# Side-chain swaps in a nanobody against a DUF4176 protein

The target is a DUF4176 domain-containing protein from Bacillales.

Target sequence: MNEQFQSRSIDKGNDLLPIGTVLKIDGVEPFIMIYGRKQNQVDGDGKMWDYVGCPYPQGHLSTNTNLFFQHEDIAEVVFKGFETEGELAFRKELDRLLATKDV

Starting nanobody, numbered sequentially along the chain: EVQLVESGGGLVQPGGSLRLSCAASGRTSSIAVMAWYRQAPGKGRELVAGITVIGMKKYADSVKGRFTISRDNAKNTLYLQMNSLRPEDTAVYYCVAAVGTPSVSSFYREDFYDYWGQGTLVTVSS

Folding the sequences together gives this model.
Amino acid sequence: MNEQFQSRSIDKGNDLLPIGTVLKIDGVEPFIMIYGRKQNQVDGDGKMWDYVGCPYPQGHLSTNTNLFFQHEDIAEVVFKGFETEGELAFRKELDRLLATKDV
Amino acid sequence: EVQLVESGGGLVQPGGSLRLSCAASGRTSSIAVMAWYRQAPGKGRELVAGITVIGMKKYADSVKGRFTISRDNAKNTLYLQMNSLRPEDTAVYYCVAAVGTPSVSSFYREDFYDYWGQGTLVTVSS
Repeated sequence: MNEQFQSRSIDKGNDLLPIGTVLKIDGVEPFIMIYGRKQNQVDGDGKMWDYVGCPYPQGHLSTNTNLFFQHEDIAEVVFKGFETEGELAFRKELDRLLATKDV
Repeated sequence: EVQLVESGGGLVQPGGSLRLSCAASGRTSSIAVMAWYRQAPGKGRELVAGITVIGMKKYADSVKGRFTISRDNAKNTLYLQMNSLRPEDTAVYYCVAAVGTPSVSSFYREDFYDYWGQGTLVTVSS
């Protein structure tokens, strides 16, 4: 097996995935790229979504081409986004802020 | 500001086929999701199939493999090809549309859909 181009299933794990992650959702034809995390829908009922994504490779075309989804909705991670010290720090800050929202 | 007009309903024998159409007009560029809902006599409304502008499709389990949803973007027209029709498919079929950004679960929420057509009756009877 040529491991370079035979992708292994990337474990999505339990942690929030980084911005720029490309993934599949069952029933969605394009790949989805994460561009936002822990977002409320503007026109929703205030529900917090783990992610908002746009189609890949098209990118953000308009708000109606975006998709809100939860971590559990991810069927396959195709490419995990770039992780810097800033990304890891921000992820920890998101976790801290969300842990204090249950009042 | 969006108008939805269904057509293609009628009477058909079991095992037959019908193709429903839904013409959308008005401010159609804001539509994020279109779907077909149905309501059988004495029952609540239920999702039949939905499609987003990014190609996400959902089908009710009862219609998978028999029905195909599609959209012609140039004509702003939604289609439902219904094959192998059964008496339990008898219902009023509604074309519906939503302008909000979709979520994975949006297809199943009646209150997500802002616009509803008047419906077209499909009767499957021998």

All structures and outcomes here are computed predictions, and none has been measured.

## 1. Ser105Tyr

In the starting nanobody, the first reference for comparison, CDR3 residue Ser105 grazes target Trp49. With tyrosine there, predicted binding is about the same, and the reference stays. The ring lies against Trp49 and its hydroxyl hydrogen-bonds to target Asp73, so added contacts need not bring a gain.

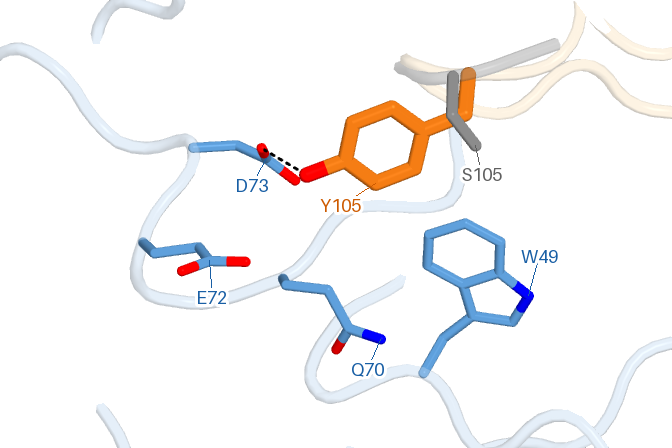
Ser105Tyr beside target Trp49 and Asp73, with the old side chain gray, the new one orange and target residues blue. The close-ups each come from a single predicted structure, whose polar contacts are dashed; some don't hold up in repeat predictions, and the text doesn't count them.

## 2. Met56Ile

Met56, in CDR2, rests against target Gly27, Val28 and Leu67. The isoleucine variant is a better predicted binder and becomes the reference.

The nanobody shifts, seating Ile56 against target Ile32, Pro55 and Leu67. Binder Lys57 trades its backbone hydrogen bond from target Gly27 to Glu29, and binder Lys58 bonds to the backbone of target Asp26, while binder Ala32 and Ile54 lose some packing. The shorter, branched side chain probably suits this nonpolar patch and favors the new backbone pairing.

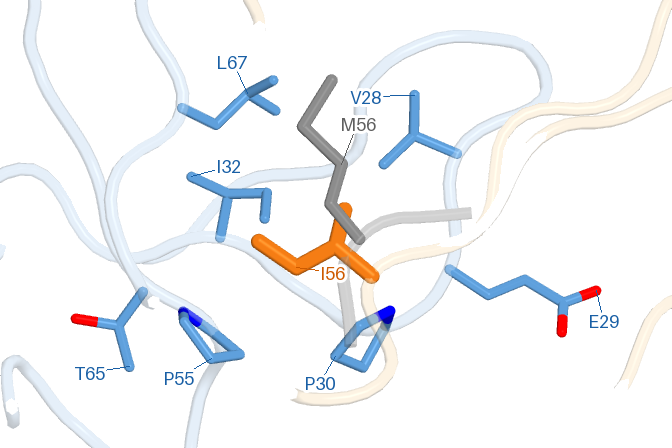
Met56Ile near target Ile32, Pro55 and Leu67, with the old binder laid onto the new pose.

## 3. Ile56Arg

Arginine replaces the isoleucine that now sits on target Ile32, Pro55 and Leu67. The modelled interface deteriorates sharply, so Ile56 stays.

The pose moves again: Arg56 hydrogen-bonds to the target backbone at Asp26 and Gly27 and leans on Val28, but binder Lys57 and Lys58 lose their hydrogen bonds. A long, charged side chain seems ill suited to the nonpolar patch.

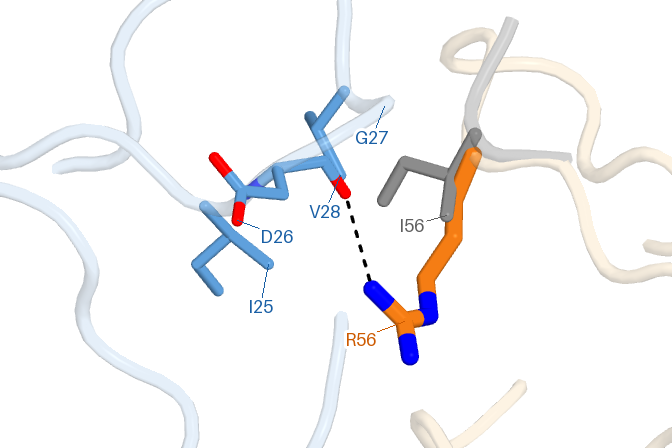
Ile56Arg near target Asp26, Gly27 and Val28, with the old binder laid onto the new pose.

## 4. Ala32Ser

This swap adds a hydroxyl to CDR1 residue Ala32, which only brushes target Asn64. It is expected neither to help nor to hurt, and is not kept. Ser32 has no steady partner on the target, which may explain the indifference.

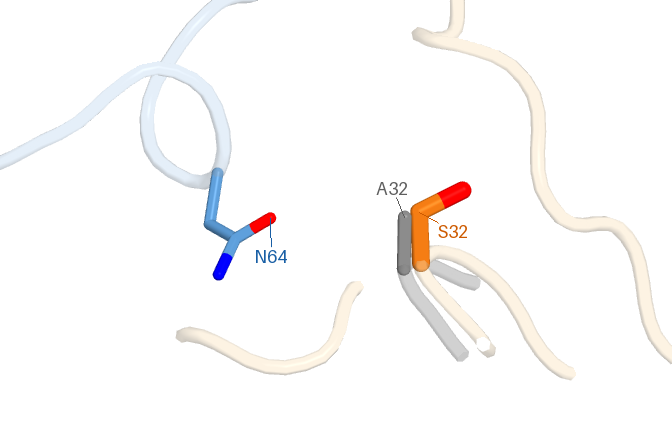
Ala32Ser beside target Asn64.

## 5. Ala32Asn + Tyr59Phe

Binder Ala32 lies just within reach of target Asn64, and CDR2 residue Tyr59 shares a backbone hydrogen bond with target Gly27. With both swaps the modelled interface improves, and both pass into the reference.

Asn32 still only skims Asn64, and Phe59 keeps the backbone bond. The contacts do not explain the gain, and neither swap can be credited alone.

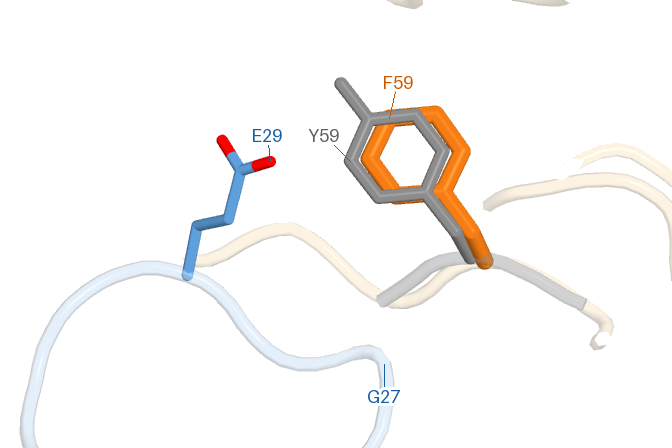
Tyr59Phe beside target Gly27 and Glu29.

## 6. Phe59Gln

Polar glutamine replaces aromatic Phe59, whose backbone pairs with target Gly27. The variant is a comparable predicted binder, and the reference keeps phenylalanine. Gln59 makes the same bond, suggesting that this position works mainly through its backbone.

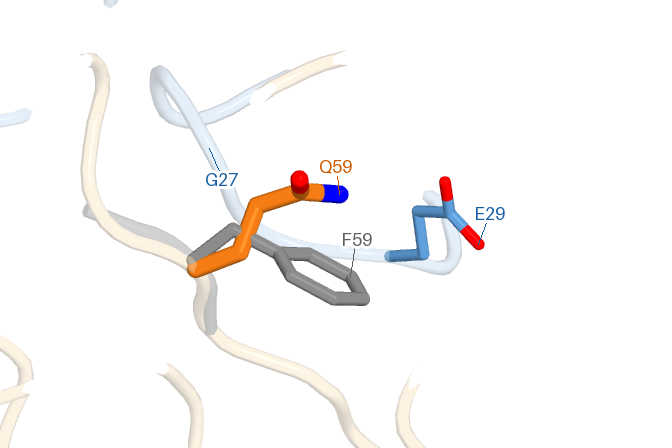
Phe59Gln beside target Gly27 and Glu29.

## 7. Gly55Leu + Ser105Asp

Binder Gly55 and Ser105 make marginal contact with target Glu29 and Trp49, respectively. The double variant is expected to be a much weaker binder and is dropped.

Leu55 merely brushes target Glu29 and Pro30. Asp105 meets Trp49 and forms a salt bridge with target Lys47, but also approaches the negative charge of target Asp73, and binder Val104 loses contact with target Leu67. Charge repulsion or the loss of glycine's backbone freedom could be responsible.

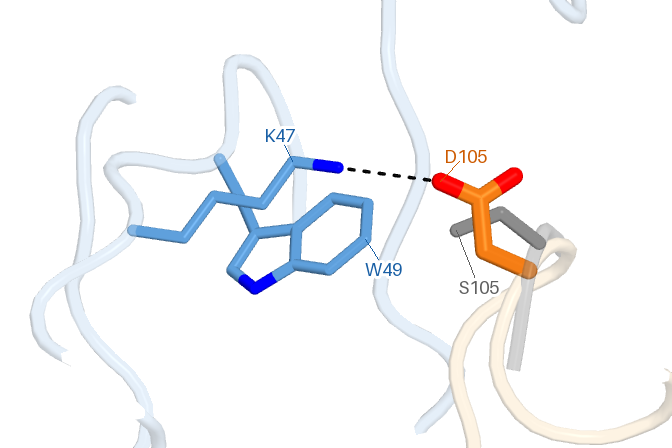
Ser105Asp beside target Lys47 and Trp49.

## 8. Lys58Ile

Binder Lys58 hydrogen-bonds to the backbone of target Asp26 and lies along Gly27 and Val28. Isoleucine leaves predicted binding essentially unchanged, and lysine is retained. Ile58 touches only Val28, so the lysine's hydrogen bond appears dispensable, perhaps because water competes for it.

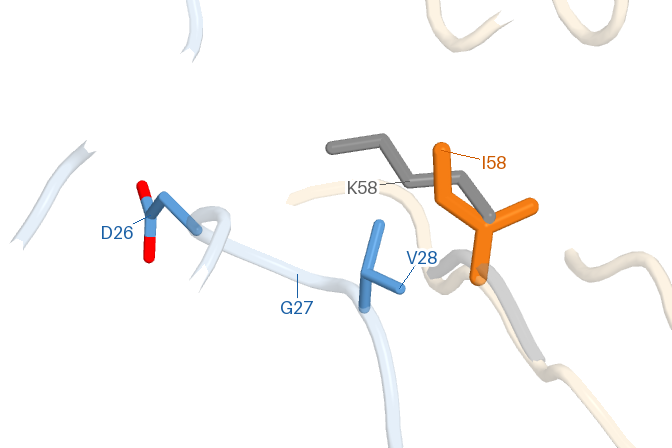
Lys58Ile beside target Asp26, Gly27 and Val28.

## 9. Pro102Val

In CDR3, Pro102 sits against target Leu67 and pairs its backbone with that of Phe68. The valine variant is a poorer predicted binder and is set aside.

Val102 preserves both interactions, but neighboring Thr101 loses its packing against target Asn66. Proline's ring restricts the backbone and probably helps hold the loop in shape.

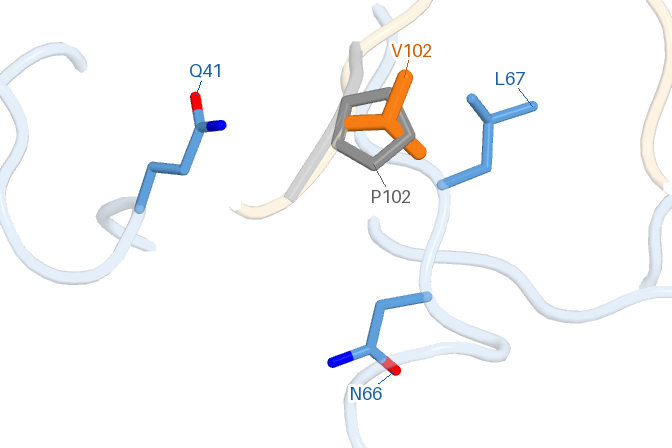
Pro102Val near target Gln41, Asn66 and Leu67.

## 10. Thr101Leu + Ser105Thr

Binder Thr101 nestles against target Asn66 and Phe68 and bonds through its backbone to target Gln41, while binder Ser105 grazes target Trp49. Together the swaps are expected to hurt greatly, and neither is kept.

Leu101 lacks the hydrogen bond and only skims the target, and Thr105 makes faint contact with target Lys47 and Trp49. Leucine may be too bulky for the threonine's place, although no variant separates the two swaps.

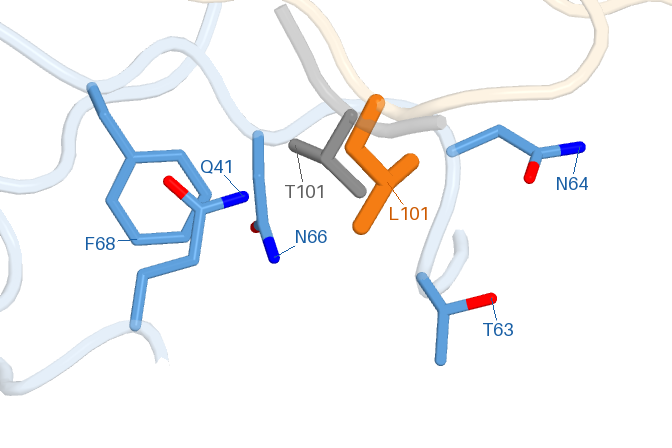
Thr101Leu among target Gln41, Thr63, Asn64, Asn66 and Phe68.

## 11. Ser103Phe

Phenylalanine replaces binder Ser103, which lies against the aromatic target residues Trp49 and Phe68. The result is a far poorer predicted binder, so serine stays. Phe103 has the same partners, leaving the loss unexplained by contacts alone. There may simply be too little room for a ring.

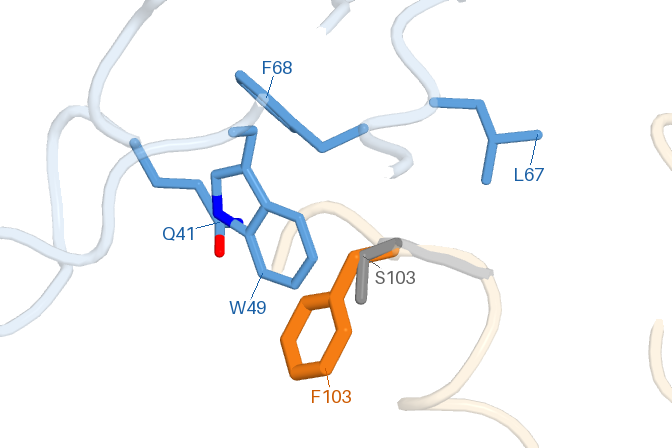
Ser103Phe beside target Trp49 and Phe68.

## 12. Val104Leu

Binder Val104 fits among target Ile25, Leu67, Phe69 and Asp73, its backbone hydrogen-bonded to that of Phe68. With leucine, the modelled interface deteriorates markedly, and the reference stands.

Leu104 keeps the bond and still meets Ile25 and Asp73, but loses Leu67 and Phe69. As both side chains are hydrophobic, the site appears to select for shape.

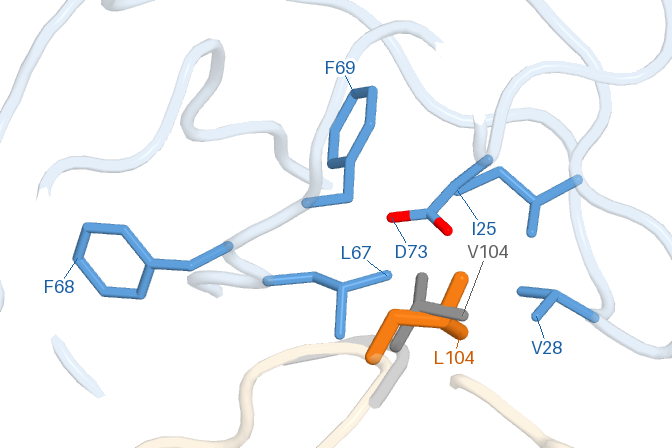
Val104Leu among target Ile25, Leu67, Phe68, Phe69 and Asp73.

## 13. Lys57Val + Phe107Ile

Lys57 in CDR2 pairs its backbone with target Glu29, and Phe107 in CDR3 lightly touches target Leu67. This variant is expected to be a far weaker binder and is discarded. It cannot be placed reliably on the target, so its contacts are unknown and neither swap can be singled out.

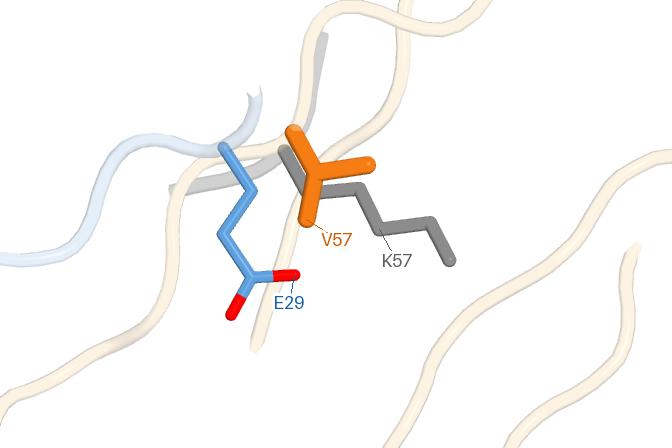
Lys57Val with target Glu29.

## 14. Val104Thr

Threonine keeps the branched shape of binder Val104 but brings a hydroxyl among target Ile25, Leu67, Phe69 and Asp73. The swap is expected to hurt, though less than leucine, and valine remains.

Thr104 retains the backbone bond and adds a hydrogen bond to Asp73, yet loses Leu67. The new bond probably fails to repay the cost of placing a polar group in a largely nonpolar site.

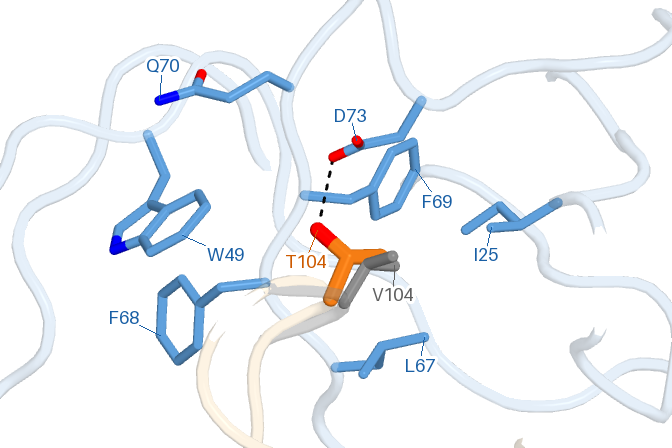
Val104Thr among target Ile25, Leu67, Phe69 and Asp73.

## 15. Ile54Val

This swap trims one carbon from CDR2 residue Ile54, which rests on target Thr65. The variant is expected to be a stronger binder and becomes the reference. Val54 reaches target Asn64 as well as Thr65, perhaps because the smaller side chain settles more closely against this helical stretch.

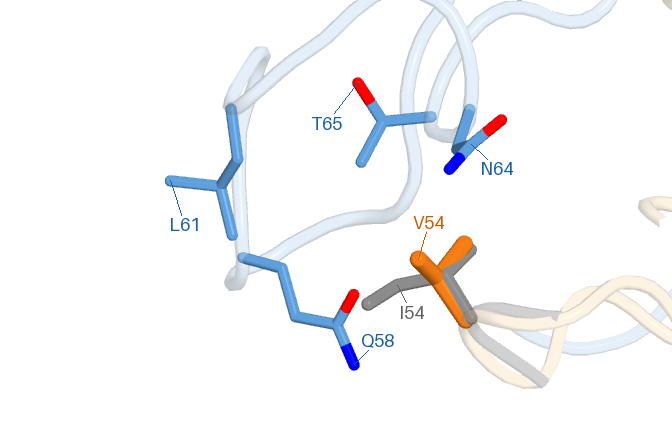
Ile54Val near target Asn64 and Thr65.

## 16. Val54Asn + Val104Lys

Binder Val54 touches target Asn64 and Thr65, while binder Val104 occupies the site lined by target Ile25, Leu67, Phe69 and Asp73. Replacing both gives a much poorer predicted binder, and the valines stay.

Asn54 moves to target Pro55. Lys104 still touches Ile25 and Asp73 but loses Leu67, Phe69 and the backbone bond to target Phe68. A poor fit for lysine would agree with the other swaps at 104, though Asn54 may contribute too.

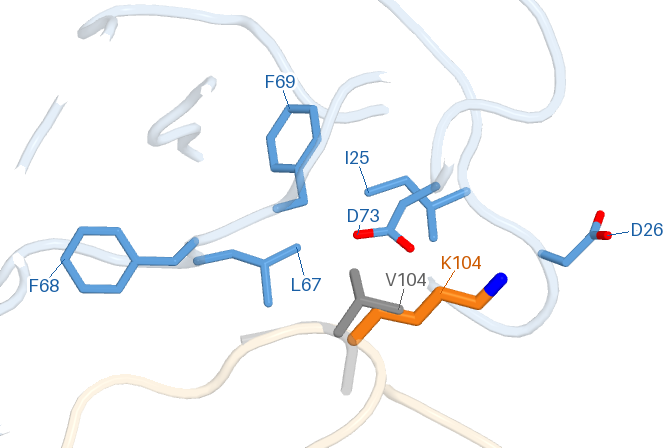
Val104Lys among target Ile25, Leu67, Phe68, Phe69 and Asp73.

## The resulting design and what the target favors

The best design is variant 15, carrying Ala32Asn + Ile54Val + Met56Ile + Tyr59Phe. It is a far better predicted binder than the start, and its interface is modelled with confidence.

Final sequence: EVQLVESGGGLVQPGGSLRLSCAASGRTSSINVMAWYRQAPGKGRELVAGITVVGIKKFADSVKGRFTISRDNAKNTLYLQMNSLRPEDTAVYYCVAAVGTPSVSSFYREDFYDYWGQGTLVTVSS

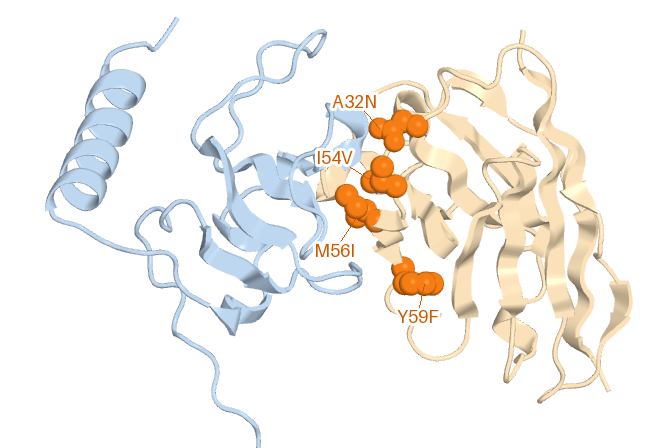
The whole final complex, with the target pale blue, the binder pale orange and side chains that differ from the start as orange spheres.

The predictions favor a binder that pairs its backbone with the target in two places: CDR3 residues 102 and 104 with target strand residue Phe68, and CDR2 residues 57 and 59 with target loop residues Glu29 and Gly27.

Around these bonds they favor compact side chains. In CDR3, that means rigid proline at 102, small serine at 103 and nonpolar, branched valine at 104, with Thr101 best left in place on less direct evidence. In CDR2, it means valine at 54 against target Asn64 and Thr65, and isoleucine at 56 against target Pro55 and Leu67. Binder positions 32, 58 and 59 appear more tolerant, and 105 accepts tyrosine.

The predictions argue against arginine at 56, bulk at 103, and longer or polar residues at 104. More tentatively, they disfavor a negative charge at 105, near target Asp73. On this surface, close fit is expected to matter more than an extra side-chain hydrogen bond.